An antibody Fv against an archaeal copper-exporting ATPase

The target was a domain-sized sequence from putative copper-exporting P-type ATPase A, an archaeal protein. Its site consisted mostly of loops, rich in charged side chains and bordered by strands and a helix. All structures and binding changes described here were computed, not observed.

Target: MSELKKEEVQLKVLGMACGGCKAAVEAALGSLDGVSSAEVDLAAKTARVRYDPSKLARKDLQEAIEKAGYKVG

Starting Fv: VH: EVQLVESGGGLIQPGGSLRLSCVVSGFSVSEDAMSWIRQAPGKGLEWVSVISSDGSTRYADSVKGRFTISRDSSQNTLYLQMNSLRAEDTAVYYCARRSNILDAWGQGTLVTVSS VL: DIQMTQSPSPLSASVGDRVTITCQASQDVGFYVNWYQQKPGKAPKLLIHDGTNLHAGVPSRFSGSGSGTDFTFTISSLQPEDIATYYCQQVYDIPRTFGGGTKVEIK

Backbone model:
Amino acid sequence: MSELKKEEVQLKVLGMACGGCKAAVEAALGSLDGVSSAEVDLAAKTARVRYDPSKLARKDLQEAIEKAGYKVG
Amino acid sequence: EVQLVESGGGLIQPGGSLRLSCVVSGFSVSEDAMSWIRQAPGKGLEWVSVISSDGSTRYADSVKGRFTISRDSSQNTLYLQMNSLRAEDTAVYYCARRSNILDAWGQGTLVTVSS
Amino acid sequence: DIQMTQSPSPLSASVGDRVTITCQASQDVGFYVNWYQQKPGKAPKLLIHDGTNLHAGVPSRFSGSGSGTDFTFTISSLQPEDIATYYCQQVYDIPRTFGGGTKVEIK
Repeated sequence: MSELKKEEVQLKVLGMACGGCKAAVEAALGSLDGVSSAEVDLAAKTARVRYDPSKLARKDLQEAIEKAGYKVG
Repeated sequence: EVQLVESGGGLIQPGGSLRLSCVVSGFSVSEDAMSWIRQAPGKGLEWVSVISSDGSTRYADSVKGRFTISRDSSQNTLYLQMNSLRAEDTAVYYCARRSNILDAWGQGTLVTVSS
Repeated sequence: DIQMTQSPSPLSASVGDRVTITCQASQDVGFYVNWYQQKPGKAPKLLIHDGTNLHAGVPSRFSGSGSGTDFTFTISSLQPEDIATYYCQQVYDIPRTFGGGTKVEIK
């Protein structure tokens, strides 16, 4: 990486099988104050999240996914 | 070359105030989160505060209400305003780049709070 | 706040020894633990981030492992220049707390 980037995390998300699952996880993450983007890759079973690390911890992201009904791996 | 240089430390009486500065080069102080970490003499590292790229802030409970983290992008400088200083605030204060991965550190500035 | 408990502290070993430092979190932090090296009179230096990722320029004799609550930092063959204090830091929750440190000495 040749330059500084926003805080970003990639989370393994278990139990996603369809576009509805992708939409649900993206919506749950996107509703958090401090998330600037959330992108699910169904094939990789991951969510890539850019967020404000002074507003949210990785714990908050994991909890939002779990509240939506999915497990973080 | 990434470089962080702290200044503004010194000897102060309890109840006093100091402002620490951290001048950065090789990156913009406003493009990543920036952190303050402290280390009491002979002791371990303690997380103190973070400011995010959009200006949001968080503090350790031990300093909340007394310390204020801020920055000035035009001078590429991070600040820590320390008020109502106590003996237990005596430490070397480090600024560090980022929040989740502190990948660059200054050499620190010593703050001594003593009668 | 998540507490990080490091052991042993201090640690004495000989050049060439395998050195193992452990860090225990008071709750599950996934794999979100970093390791730092601090030599006397110097600032800390990042060695490993997010469990196992070696920071650029860090020798391969350093490694990290573990997840959940139990984390291990290993120096595969201790060198004289590795004399330092080592800190874990959980980066799962705020505040991003550090362990108490492990001072590594040559016996």

Numbering ran sequentially along each chain, not by an antibody scheme. Initially, heavy CDR-H2 lay against target Asp52, Ser54 and Lys55, CDR-H3 reached target Glu7, Tyr51 and Pro53, and the light chain gathered around target Arg58 and Lys59. Each variant was compared with the template, the best design so far.

The first variant, light p.Val91Asp with p.Arg96Phe in CDR-L3, was predicted to weaken binding greatly. Light Val91 had hydrogen-bonded through its backbone to target Arg58, and light Arg96 to the backbone of target Pro53. No reliable pose emerged. Phenylalanine could not supply arginine's hydrogen bond, but either mutation might have been responsible.

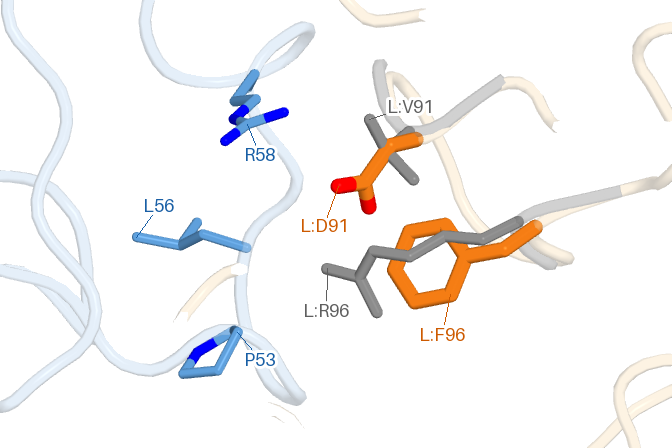
Light p.Val91Asp and p.Arg96Phe, overlaid on the template pose near target Pro53, Leu56 and Arg58, with old side chains gray, new ones orange and target residues blue. These views use one predicted model apiece and draw its polar contacts as dashes; the text follows the consensus of the predictions, so the two can differ.

Where heavy p.Ser56Arg and light p.Asp93Glu were made, predicted affinity fell sharply. Heavy Ser56 had rested on target Lys55, and light Asp93 had formed a salt bridge with target Lys59. The complex could not be modelled with confidence. Arginine beside lysine may have been repulsive, and glutamate, though still acidic, had a different reach.

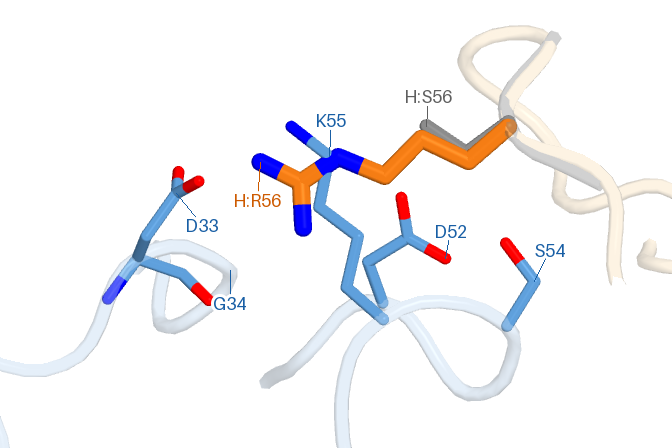
Heavy p.Ser56Arg, overlaid on the template pose near target Asp52, Ser54 and Lys55.

For modelled binding, heavy p.Ala33Ser with light p.Val91Asn was beneficial. Heavy residue 33, in CDR-H1, went from grazing target Pro53 to grazing target Ser54, while light Asn91 kept the backbone bond to target Arg58. Heavy Ser99 gained a hydrogen bond to the backbone of target Ser54, although heavy Asn100 lost its bond to target Tyr51. The gain may have come from this resettling, and the variant became the template.

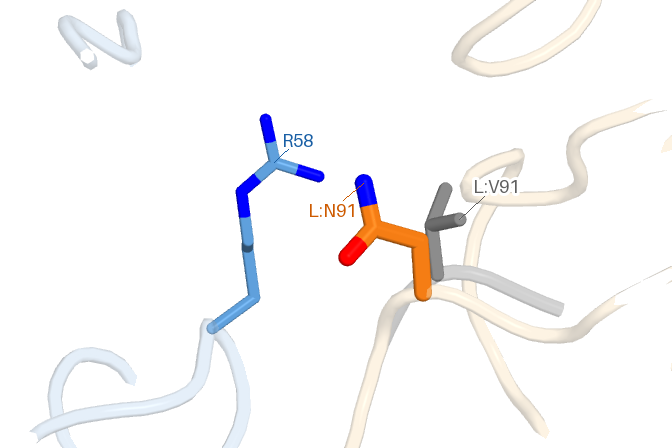
Light p.Val91Asn beside target Arg58.

Heavy p.Ser99Asp with light p.Ile94Tyr likely made the Fv a far looser binder. Heavy Ser99 had held target Ser54, and light Ile94 had nestled against target Leu56 and Ala57. With no dependable pose, added charge and added bulk were both plausible causes.

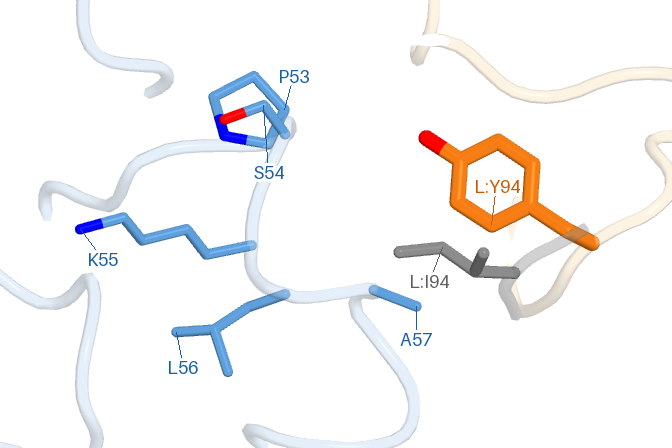
Light p.Ile94Tyr beside target Pro53 through Ala57.

Combining heavy p.Ser99Asp with light p.Asp93Ala gave a large loss in computed affinity. Again the Fv had no convincing placement. Besides replacing the serine at target Ser54, this variant removed the carboxylate that had paired with target Lys59.

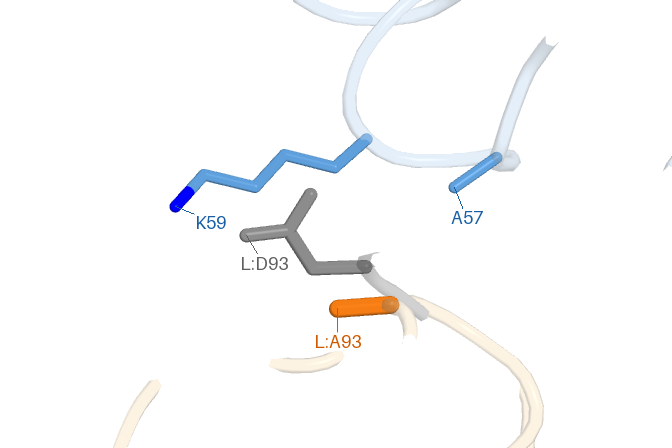
Light p.Asp93Ala beside target Ala57 and Lys59.

Heavy p.Asp54Ser with p.Ser99Asp greatly weakened predicted binding. Heavy Asp54 had bridged to target Lys55 but sat near the like charge of target Asp52, to which the new serine hydrogen-bonded. Heavy Asp99 rested on target Pro53 without the former bond to target Ser54, and heavy Arg98 lost its salt bridge with target Glu7.

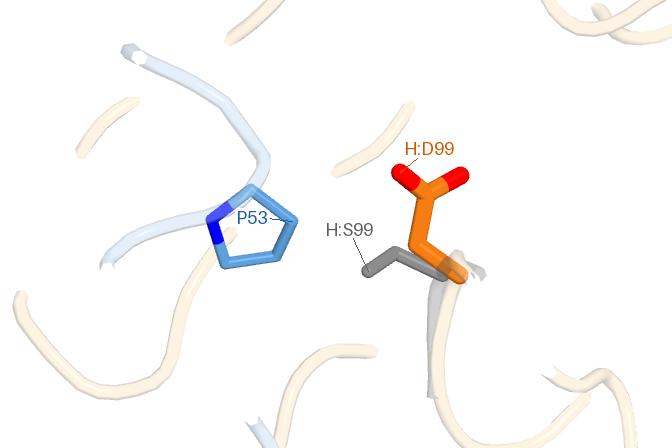
Heavy p.Ser99Asp near target Pro53, with the template overlaid on the new pose.

With heavy p.Ser99Asp and light p.Gly30Asn, expected affinity dropped steeply. Light Gly30, in CDR-L1, had made no lasting contact, and no trustworthy pose showed what asparagine did there. Heavy Asp99 had now accompanied large losses with four different partners, suggesting that a carboxylate was unwelcome so near target Glu7 and Asp52.

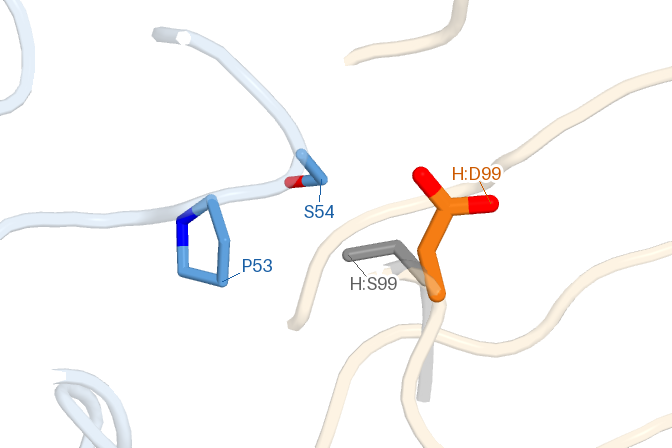
Heavy p.Ser99Asp, overlaid on the template pose near target Pro53 and Ser54.

Heavy p.Asp54Ser together with light p.Gly30Asn was highly beneficial to predicted binding. Heavy Ser54 traded the salt bridge to target Lys55 for a hydrogen bond to target Asp52, presumably relieving repulsion, and light Asn30 bonded to target Gln62. The pose shifted: heavy Ser52 and Ser53 bonded to target Asp52 and Glu7 respectively, while heavy Arg98 left target Glu7 and heavy Ser99 left target Ser54. Both mutations had previously fared badly alongside heavy Asp99, which further implicated that aspartate. This variant became the template, though the credit could not be divided.

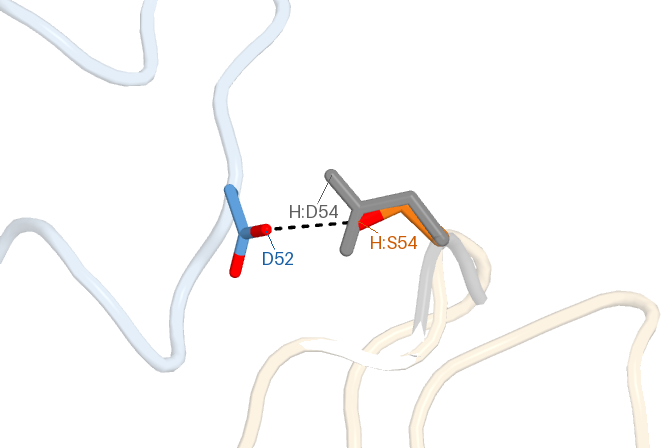
Heavy p.Asp54Ser at target Asp52, with the previous template overlaid on the new pose.

Heavy p.Ser56Gly with p.Arg98Tyr likely produced a looser binder. Heavy Ser56 had hydrogen-bonded to target Ser54, which glycine merely brushed. Heavy Arg98 had lain along target Leu4 and bonded to the backbone of target Lys5, whereas tyrosine settled on target Pro53. Each mutation thus gave up polar anchoring.

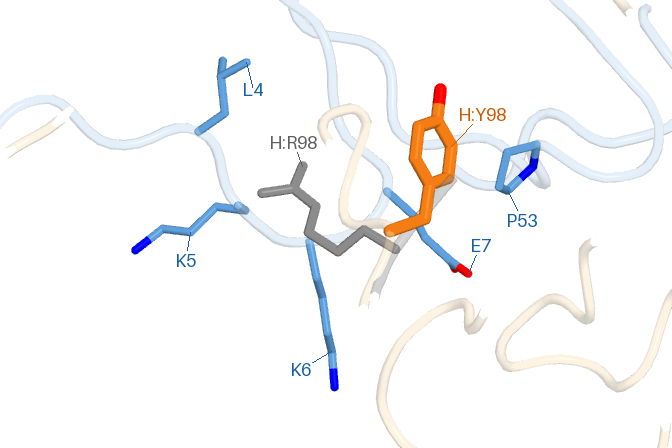
Heavy p.Arg98Tyr near target Leu4, Lys5 and Pro53.

Heavy p.Ser99Val with light p.Ile94Trp brought a loss in modelled affinity. Valine touched target Pro53 as serine had, and tryptophan extended the isoleucine's contact from target Ala57 to Ser54. However, light Arg96 lost its bond to the backbone of target Pro53, perhaps because the bulky ring disturbed the local fit.

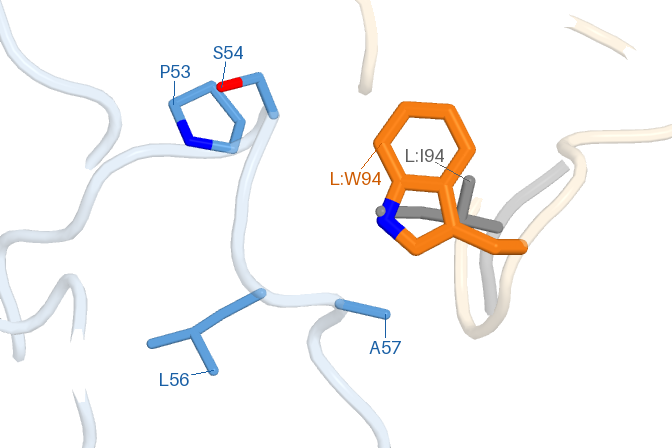
Light p.Ile94Trp beside target Pro53, Ser54, Leu56 and Ala57.

Light p.Phe31Ser with p.His49Phe had essentially no effect on predicted binding. Light Phe31 had only skimmed target Gly73, and serine made no persistent contact. In the framework, light Phe49 kept the histidine's contact with target Leu4 and added target Glu3. These peripheral changes were apparently minor or offsetting, and were not carried forward.

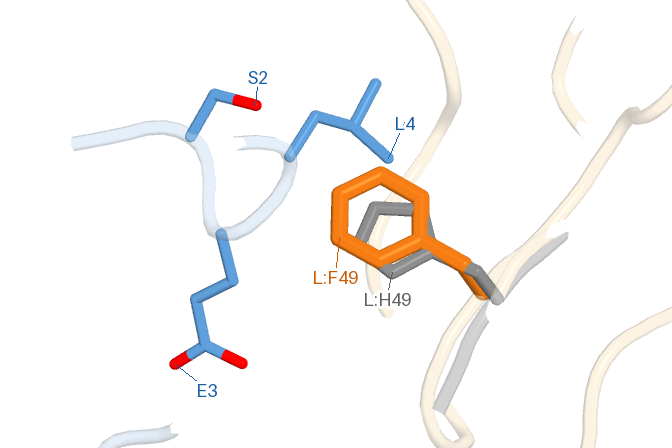
Light p.His49Phe beside target Ser2, Glu3 and Leu4.

Where heavy p.Arg58His and light p.Tyr92Leu were introduced, computed affinity fell markedly. Heavy His58 still touched target Ser54 but lacked the arginine's bond to its backbone. Light Leu92 kept the backbone pairing with target Arg58 and Lys59, yet missed target Gln62, which tyrosine had covered. Both shorter side chains seemed to lack reach, and heavy Glu31 also lost its salt bridge with target Lys6.

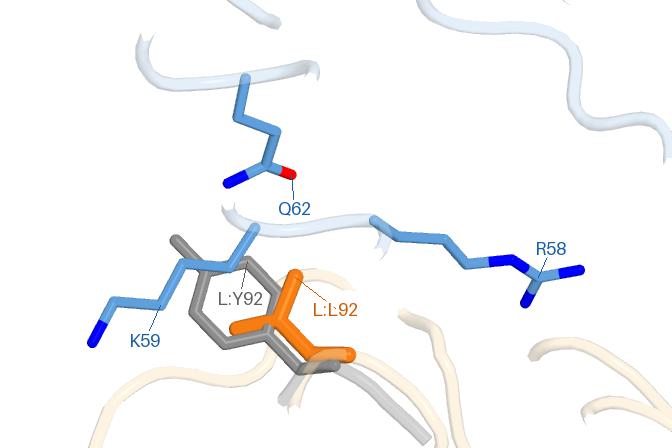
Light p.Tyr92Leu beside target Arg58, Lys59 and Gln62.

In the model, heavy p.Arg98Met with light p.His55Tyr was strongly detrimental to binding. Methionine abandoned the arginine's contacts with target Leu4 and Lys5 and only grazed target Pro53. In CDR-L2, light Tyr55 lost the histidine's faint contact with target Leu4. As with tyrosine at heavy 98 earlier, the missing guanidinium group was a plausible cause.

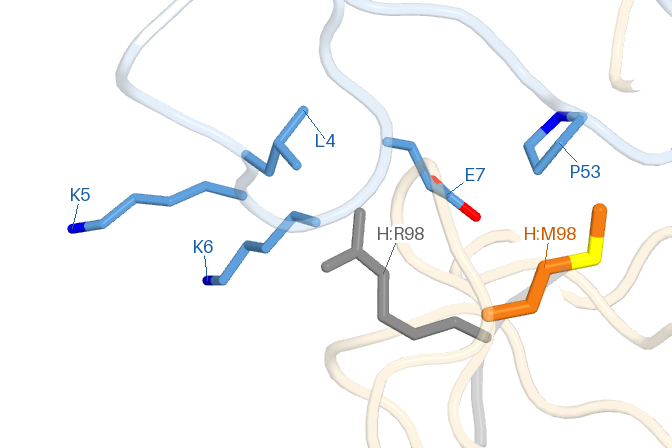
Heavy p.Arg98Met near target Leu4, Lys5 and Pro53.

Heavy p.Ser99Lys with p.Asn100Gly likely left the Fv neither tighter nor looser. Lysine gave up the serine's contact with target Pro53. Heavy Asn100 had bonded to target Tyr51 and rested on target Arg58; glycine instead used its backbone to bond to target Glu7 and Arg58. Heavy Arg98 regained target Glu7 while heavy Glu31 lost its salt bridge with target Lys6. These exchanges apparently balanced, and the template stood.

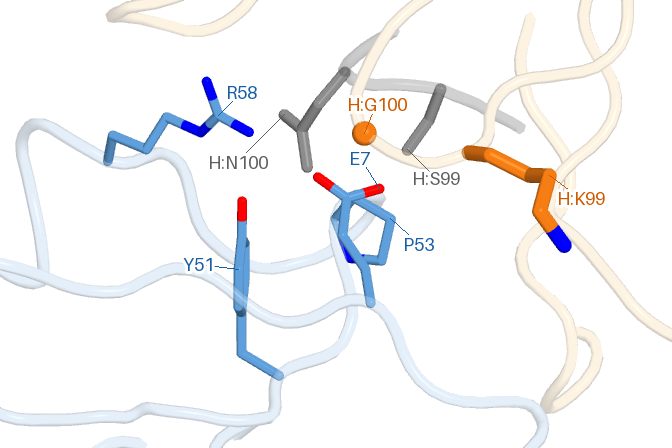
Heavy p.Asn100Gly and p.Ser99Lys near target Glu7, Tyr51, Pro53 and Arg58.

Heavy p.Thr57Val with light p.Tyr92Arg gave a large loss in predicted affinity. Heavy residue 57 scarcely met target Ser54 in either form. Light Arg92 retained the backbone pairing and bonded to target Gln62, but no longer lay against target Arg58, and light Asn30 lost its own bond to target Gln62. A positive charge beside target Arg58 and Lys59 probably suited the site less than tyrosine's ring.

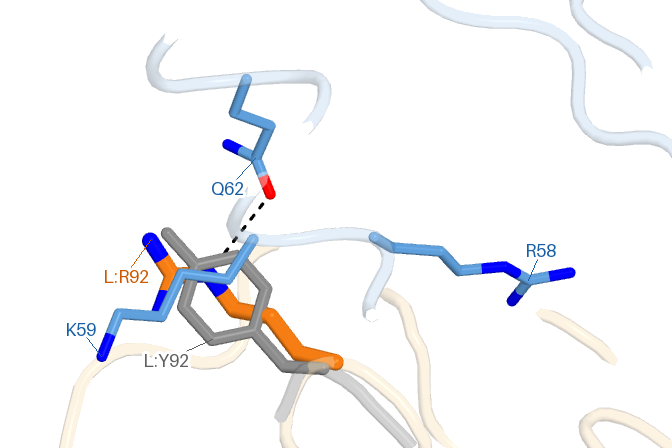
Light p.Tyr92Arg beside target Arg58, Lys59 and Gln62.

The best design carried heavy p.Ala33Ser and p.Asp54Ser with light p.Gly30Asn and p.Val91Asn. It had a confidently modelled interface and was predicted to bind far better than the starting Fv.

Final Fv: VH: EVQLVESGGGLIQPGGSLRLSCVVSGFSVSEDSMSWIRQAPGKGLEWVSVISSSGSTRYADSVKGRFTISRDSSQNTLYLQMNSLRAEDTAVYYCARRSNILDAWGQGTLVTVSS VL: DIQMTQSPSPLSASVGDRVTITCQASQDVNFYVNWYQQKPGKAPKLLIHDGTNLHAGVPSRFSGSGSGTDFTFTISSLQPEDIATYYCQQNYDIPRTFGGGTKVEIK

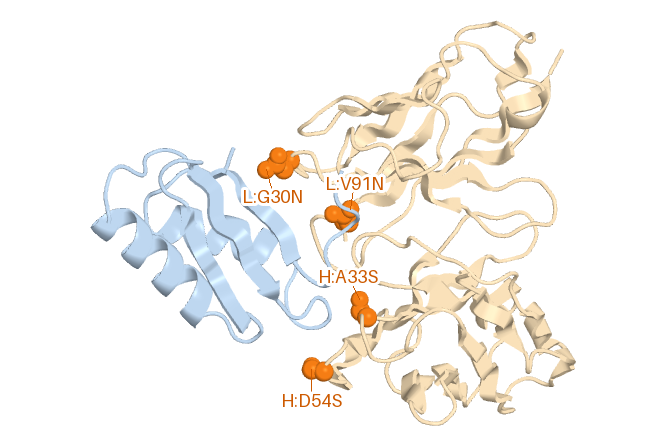
The final complex, with the target pale blue, the Fv pale orange and side chains that differ from the start as orange spheres.

Because mutations came in pairs, the preferences of single positions remained inferences. On the heavy chain, the predictions favored small, neutral hydrogen-bonding side chains in CDR-H2, with serines at 52, 53, 54 and 56 meeting target Glu7, Asp52 and Ser54. They also favored arginines that reached the target backbone: heavy Arg58 to target Ser54, heavy Arg98 to target Lys5, and light Arg96 to target Pro53.

Around target Arg58, Lys59 and Gln62, the predictions favored a light chain offering aspartates at 50 and 93 for salt bridges, asparagines at 30 and 91 for hydrogen bonds, and tyrosine at 92 to lie across all three residues. Light 94 was best left as isoleucine against target Ala57. The changes to avoid were, most consistently, aspartate at heavy 99, followed by large aromatics at light 94, loss of the ring at light 92, and removal of the anchoring arginines.